# Reading a minibinder interface with TusC

The target is the sulfurtransferase complex subunit TusC from Ferrimonas.

Target sequence: MANSTQLTVLFQRAPHGSVSGREGLDLLLLNASYDVVSAAAFVGDGVYQLLANQQPETVASKNHIVTFKALPMYDVDTILVCQQSLQERGISADQLIVDATIVAPSEIAALLGHSKEVLTF

Starting binder sequence: SRAVRILLRKVLRLLRYIAGFGEHSFRAMKVAVRVAFMKVYGGISPALAERKAERLLSKADRLFNRKGYLTASGVEELARELERIVN

Structure prediction before any mutation:
Amino acid sequence: MANSTQLTVLFQRAPHGSVSGREGLDLLLLNASYDVVSAAAFVGDGVYQLLANQQPETVASKNHIVTFKALPMYDVDTILVCQQSLQERGISADQLIVDATIVAPSEIAALLGHSKEVLTF
Amino acid sequence: SRAVRILLRKVLRLLRYIAGFGEHSFRAMKVAVRVAFMKVYGGISPALAERKAERLLSKADRLFNRKGYLTASGVEELARELERIVN
């Protein structure tokens, strides 16, 4: 049967100067641990969340990179990154810390349209 | 049953975890609750699973809307309602 995505977390903001990326990631993992069929999407400045050189310095926080790499272990296999957003920022696919699927903006729009719930960060 | 005990434990843990947090955490909790009820009651009837989940979540909405977060006492009220819903 066709599976619909029950929760998509959309990352739109860079990690710099904001904890919203950590919040979005935490909620994604929380829902996945309850077997929610979940996806992540990265658009605009949100693509910076997936670069290694964007790590926060605080030692009290979970390592941002390690946490994003954990998504497949929680069966979050749908990780979409906007191709246009990468091109506009001069970011190549080999700079990404996760094995994400690079897609056109229309494919991200389709994911959001088929998602029962979307949380934006 | 065993499935019901697991549902009770998982939902209570979730409610306690998101207590004090804002709208994003509350909305994420509602998604997880609906999925948890569907896993336990959906095989009997998806409509039954939905009704039980929404009974809990309607009360959760009212408690959340009072302050913009669930208080500790609000979570205890939800715990008692959850026990009534599954028993």

Every structure and every effect described here comes from computational prediction rather than measurement.

## Binder helices 1 and 3

Would Leu14Ile change how the starting design, our first baseline, binds the target?

Prediction: Yes, it binds far more weakly. Leu14, in binder helix 1, rests against target Leu30 and Tyr34, whereas the mutant cannot be placed reliably on the target. Isoleucine is just as hydrophobic but branches nearer the backbone, so shape probably matters here.

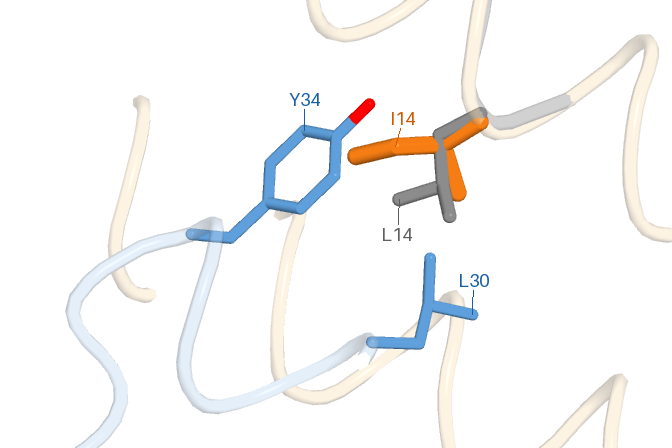
Leu14Ile laid onto the baseline's pose, with the old side chain gray, the new one orange, and target Leu30 and Tyr34 blue. Dashes in these pictures mark polar contacts in a single prediction; a bond that most other predictions lack is treated as absent in the text.

How would you rate the effect of Lys67Ser on binding?

Prediction: Neutral, most likely. Neither side chain keeps a contact with the target from this site in helix 3, which may be why the charge is dispensable. The baseline keeps Lys67.

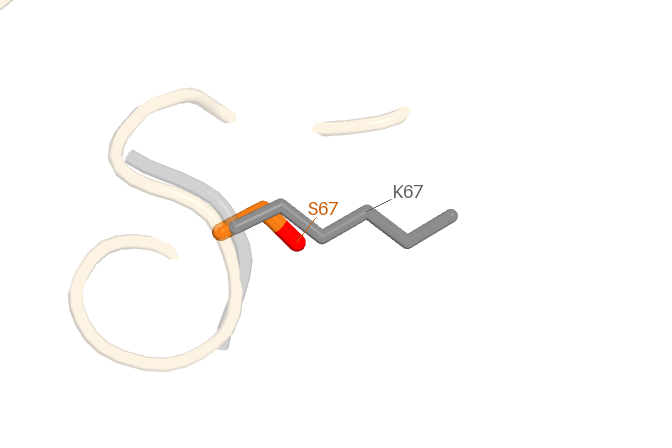
Lys67Ser, with no target residue near enough to draw.

Compared with the baseline, does Lys10Thr improve binding?

Prediction: No, binding declines sharply. Lys10 in helix 1 lies against target Tyr34 and shares a hydrogen bond with it involving the backbone. The mutant's position on the target is uncertain. Threonine may be too short to replace lysine, and it is also less suited to a helix.

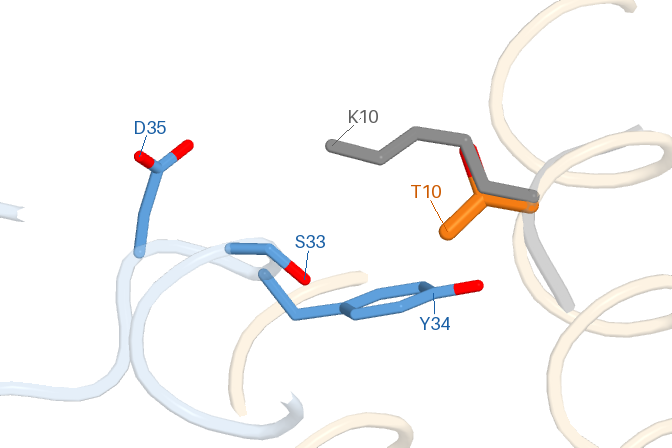
Lys10Thr laid onto the baseline's pose, beside target Ser33, Tyr34 and Asp35.

## The face of binder helix 2

Does the Val31Ile mutant enhance binding?

Prediction: No, it reduces binding. Binder Val31 fits against target Val36 and Glu117, and with isoleucine no dependable arrangement of the complex emerges. The substitution adds only a methylene group, which suggests there is little spare room.

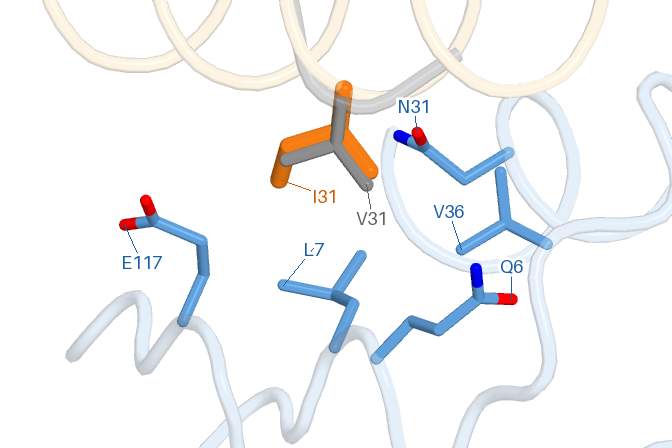
Val31Ile among target Gln6, Leu7, Asn31, Val36 and Glu117.

Does Val35Ile, one turn along the helix, bind more tightly than the baseline?

Prediction: No, far less tightly. Binder Val35 meets Val36 in a target loop, but the mutant has no convincing placement. This looks like another close fit that a slightly larger side chain upsets.

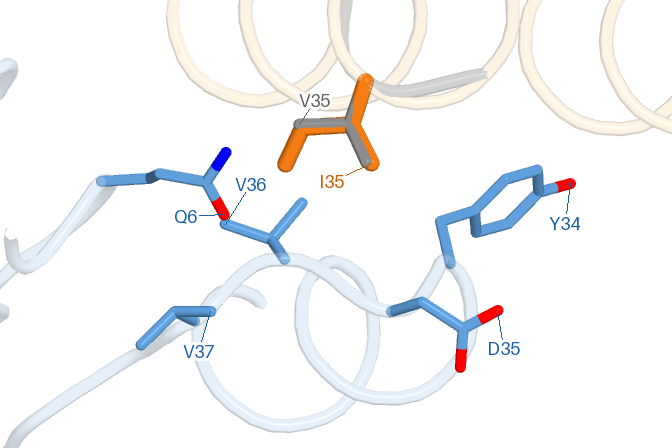
Val35Ile laid onto the baseline's pose, near target Tyr34, Asp35 and Val36.

Would Arg27Asn make any difference to binding?

Prediction: Yes, binding is much weaker. Binder Arg27 engages a target strand, forming a salt bridge with Glu117, hydrogen bonding to the backbone of Val118 and leaning on Leu119. How the mutant docks is unclear. Short, neutral asparagine presumably supplies neither the reach nor the charge.

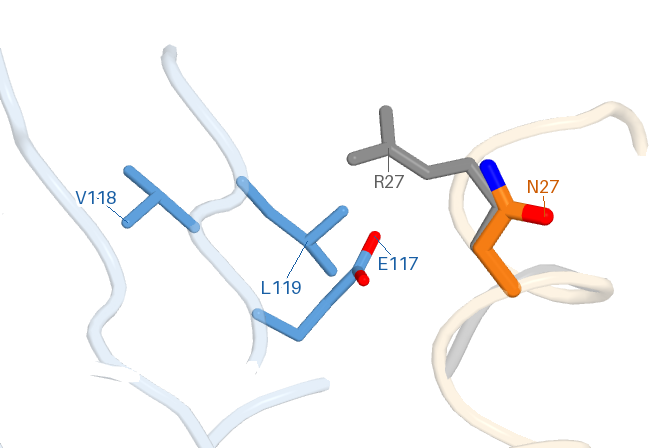
Arg27Asn laid onto the baseline's pose, facing target Glu117, Val118 and Leu119.

How should we rate Ser25Ala for binding?

Prediction: Beneficial, most likely. Both residues only graze target Leu27, so the contacts do not explain the gain. Alanine favors helices more than serine does and may better suit a hydrophobic neighbor. This mutant becomes the baseline.

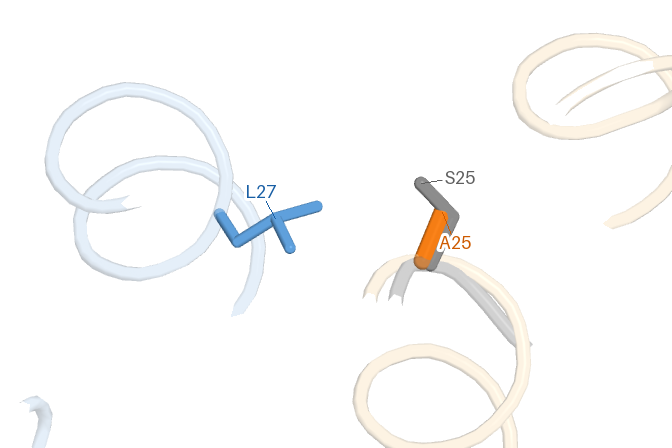
Ser25Ala beside target Leu27.

## Around target Leu30

Against this baseline, does Tyr17Trp improve binding?

Prediction: No, binding declines steeply. Tyr17 in binder helix 1 lies on target Leu30, while the tryptophan mutant finds no trustworthy fit. Its larger, fused ring system may be too bulky for the site.

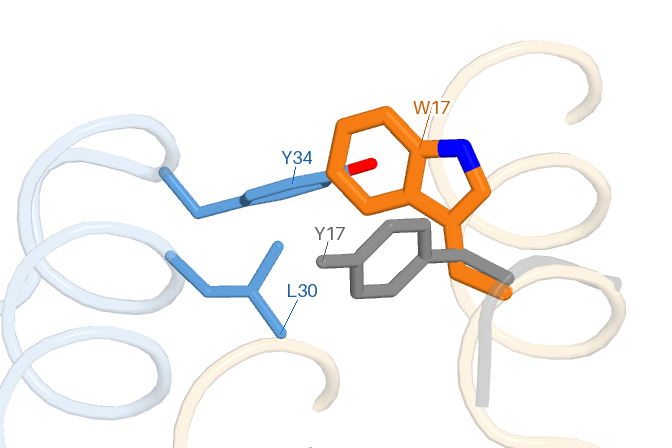
Tyr17Trp with target Leu30 and Tyr34.

Does Ile18Val, next door, enhance binding?

Prediction: No, binding is essentially unaltered. Binder Ile18 just brushes target Leu30, and the shorter valine keeps no regular contact. So marginal a touch apparently contributes little. The baseline retains Ile18.

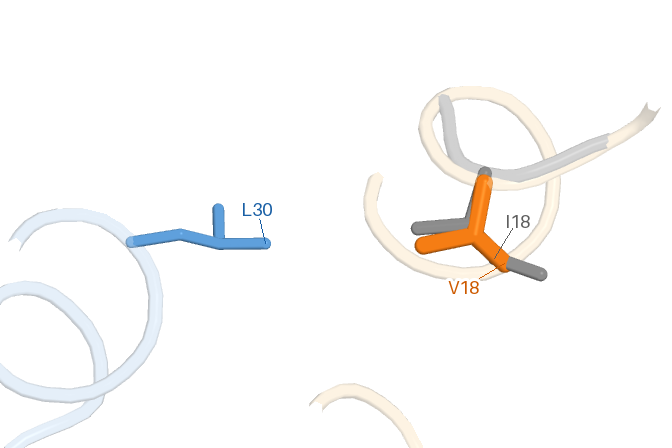
Ile18Val near target Leu30.

## Binder helix 2 along the target's strand and loop

Does Arg27Lys bind more tightly than the baseline?

Prediction: No, less tightly. Lysine still touches target Leu119, but loses arginine's salt bridge to Glu117 and its hydrogen bond to the Val118 backbone. Taken with the asparagine mutant, this suggests that positive charge alone is insufficient: the site seems to need arginine's broad guanidinium group, which can donate hydrogen bonds in several directions.

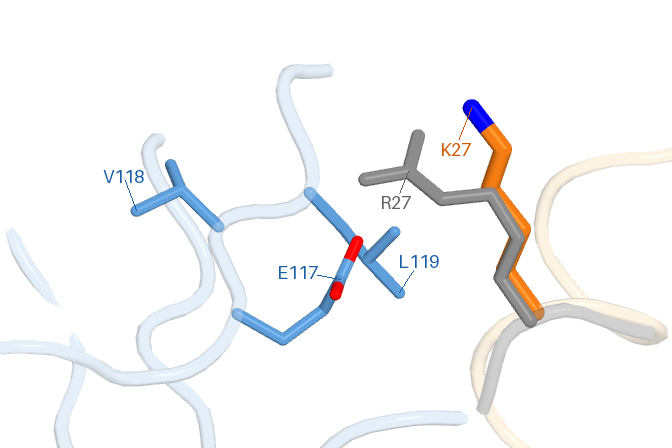
Arg27Lys facing target Glu117, Val118 and Leu119.

Would His24Leu bind any differently from the baseline?

Prediction: Yes, more weakly. Both side chains sit against target Phe121, so that contact does not account for the difference. Histidine's flat, polar ring may offer something that leucine cannot.

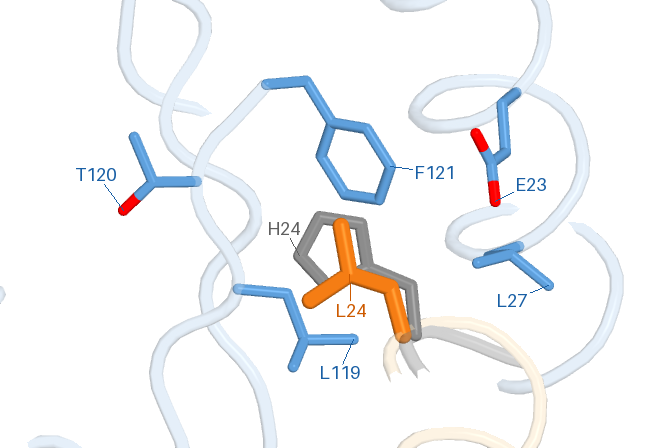
His24Leu among target Glu23, Leu27, Leu119, Thr120 and Phe121.

How would you judge the effect of Lys39Arg on binding?

Prediction: Harmful, most likely. Binder Lys39 forms a salt bridge with target Asp35. Arginine keeps that bridge and also presses against the aspartate, so the contacts leave the decline unexplained. More contact need not mean a better design.

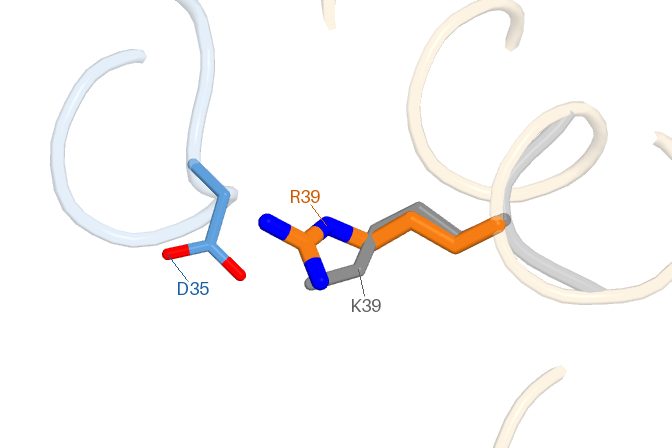
Lys39Arg beside target Asp35.

Compared with the baseline, does Ala36Gln improve binding?

Prediction: Yes, binding improves. Binder Ala36 has no lasting contact with the target, whereas glutamine reaches Tyr34, lying against it and hydrogen bonding to its backbone. Nearby, binder Val31 gains contact with target Gln6, and binder Val35 with target Asp35. The larger side chain plausibly fills out this part of the interface. Gln36 joins Ala25 in the baseline.

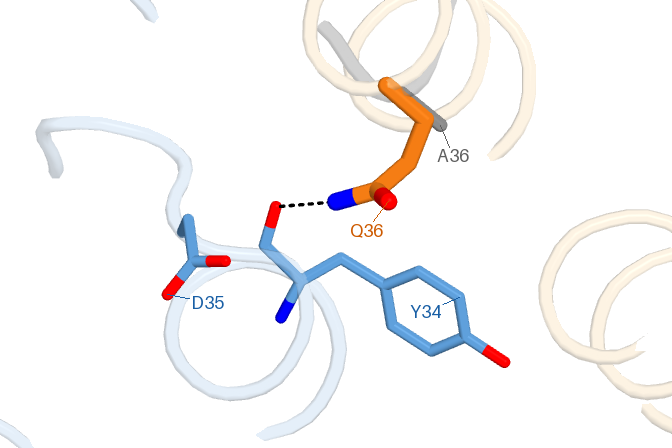
Ala36Gln with target Tyr34 and Asp35.

## The end of binder helix 1 and the following loop

Does Phe21Arg enhance binding?

Prediction: Yes, it enhances binding. Phe21, in the binder loop, makes no consistent contact, but arginine forms a salt bridge with target Asp26. Binder Tyr17 now also touches Asp26 and hydrogen bonds to it, and binder Leu14 gains a backbone hydrogen bond with target Tyr34. Pairing with the acidic side chain probably helps seat this region. Arg21 is carried into the baseline.

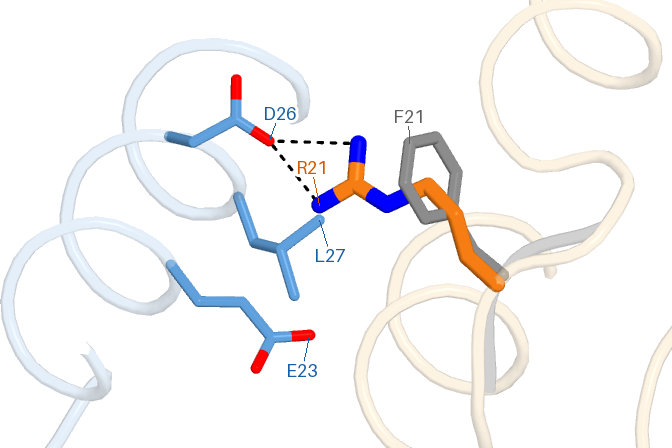
Phe21Arg near target Glu23, Asp26 and Leu27.

Does Tyr17Lys bind more tightly than this baseline?

Prediction: No, about as tightly. Lysine gives up tyrosine's contacts with target Asp26, including the hydrogen bond, but still lies against Leu30. With Arg21 present, an aromatic ring seems unnecessary, and a flexible chain may fit where bulky tryptophan did not. Tyr17 stays.

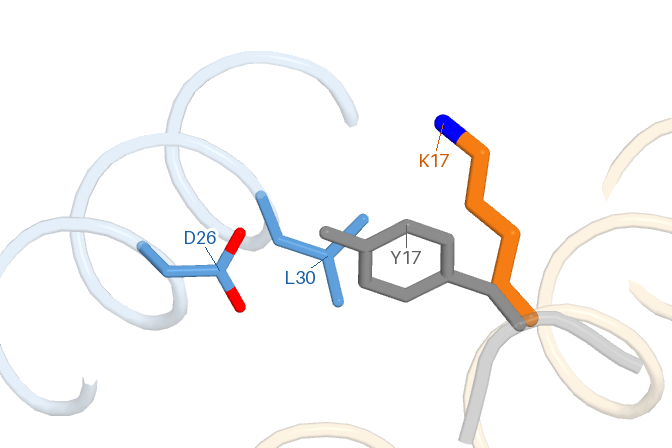
Tyr17Lys with target Asp26 and Leu30.

Would Arg21Ile change how the binder holds the target?

Prediction: Yes, it holds more weakly. Isoleucine does not engage the target, and the salt bridge to Asp26 disappears. Binder Tyr17 also loses its Asp26 contacts, and binder His24 loses a hydrogen bond to the backbone of target Thr120. Both hydrophobic residues tried here trail arginine, which supports a role for charge pairing.

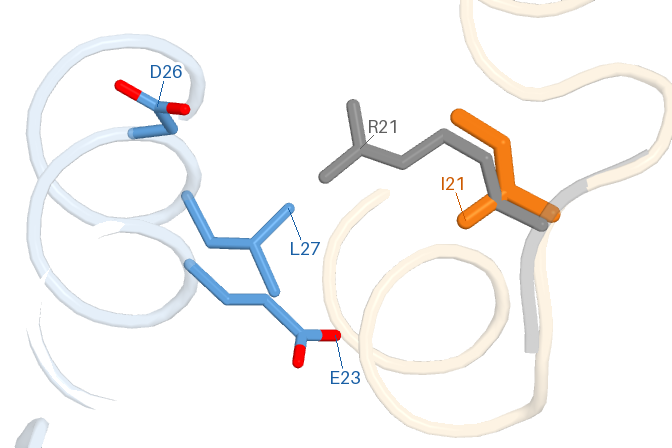
Arg21Ile near target Glu23, Asp26 and Leu27.

## Binder helices 4 and 2

How does Arg84Glu rate for binding?

Prediction: Neutral, most likely. The substitution reverses a charge in helix 4, but neither residue is in regular contact with the target. Charge appears to count chiefly where it has a partner. The baseline keeps Arg84.

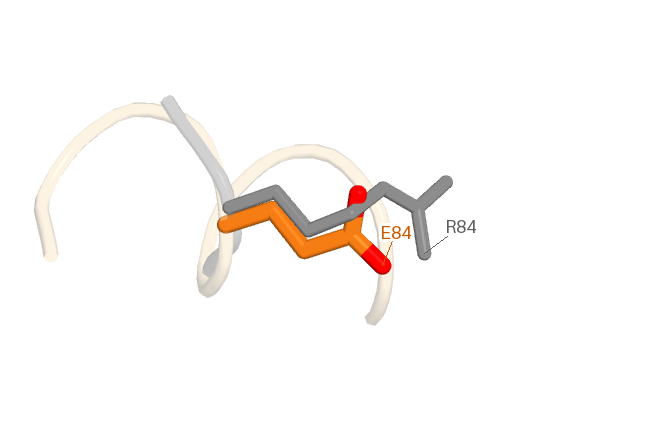
Arg84Glu, with no target residue close enough to show.

Set against the baseline, does Gln36Val improve binding?

Prediction: No, binding is on a par. Valine still touches target Tyr34 but cannot make glutamine's hydrogen bond. Binder Lys10 loses a salt bridge to target Asp35, binder Val35 its contact with that aspartate, and binder Leu14 its backbone hydrogen bond with Tyr34. Since these losses cost little, glutamine's advantage over alanine may come mainly from covering Tyr34. Gln36 remains.

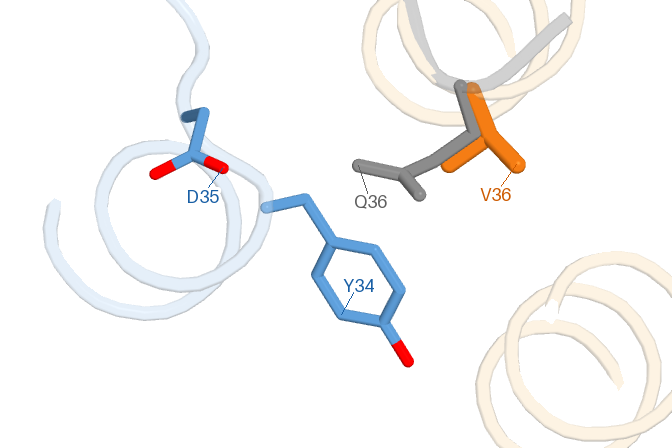
Gln36Val with target Tyr34 and Asp35.

Does Glu23Arg, in binder helix 2, enhance binding?

Prediction: No, binding is essentially unchanged. Although this helix carries much of the interface, neither glutamate nor arginine holds a target contact from this position, which probably explains the tolerance. The substitution is not carried forward.

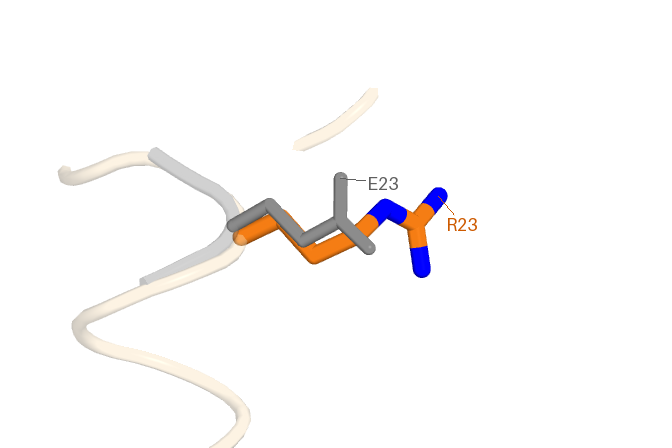
Binder Glu23Arg, with no target residue near enough to draw.

## The whole interface

The best design overall is the starting binder with Phe21Arg+Ser25Ala+Ala36Gln. It is predicted to bind far better than the start, and its interface is modelled with confidence.

Final binder sequence: SRAVRILLRKVLRLLRYIAGRGEHAFRAMKVAVRVQFMKVYGGISPALAERKAERLLSKADRLFNRKGYLTASGVEELARELERIVN

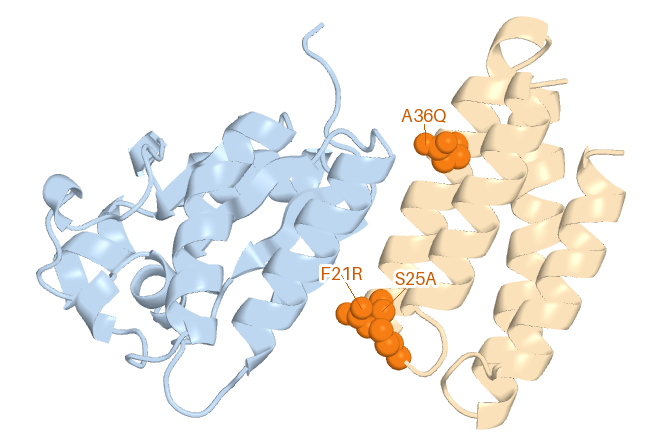
The final complex, with the target pale blue, the binder pale orange, and the side chains that differ from the start as orange spheres.

What, then, does TusC want from a binder? The predictions favor a closely fitted hydrophobic center. Binder Leu14 meets target Leu30 and Tyr34, while binder Val31 and Val35 meet target Val36. Alanine is preferred to serine at binder position 25, beside target Leu27. Binder Ala28 and Ala32 also line this surface, though no mutant tests them.

Around that center, the predictions favor particular basic side chains opposite the target's acids: binder Arg21 for Asp26, Arg27 for Glu117 and the neighboring backbone, and Lys39 for Asp35. They also favor keeping binder Lys10 against target Tyr34, and binder His24 against target Phe121. There is some freedom at binder position 36, where glutamine or valine reaches Tyr34, and at position 17, where tyrosine or lysine covers Leu30.

The predictions argue against isoleucine at binder positions 14, 31 and 35, tryptophan at 17, hydrophobic residues at 21, and short side chains at 10 and 27. Even exchanging arginine and lysine at 27 or 39 is expected to weaken binding, so on this target, match each side chain's shape as well as its charge.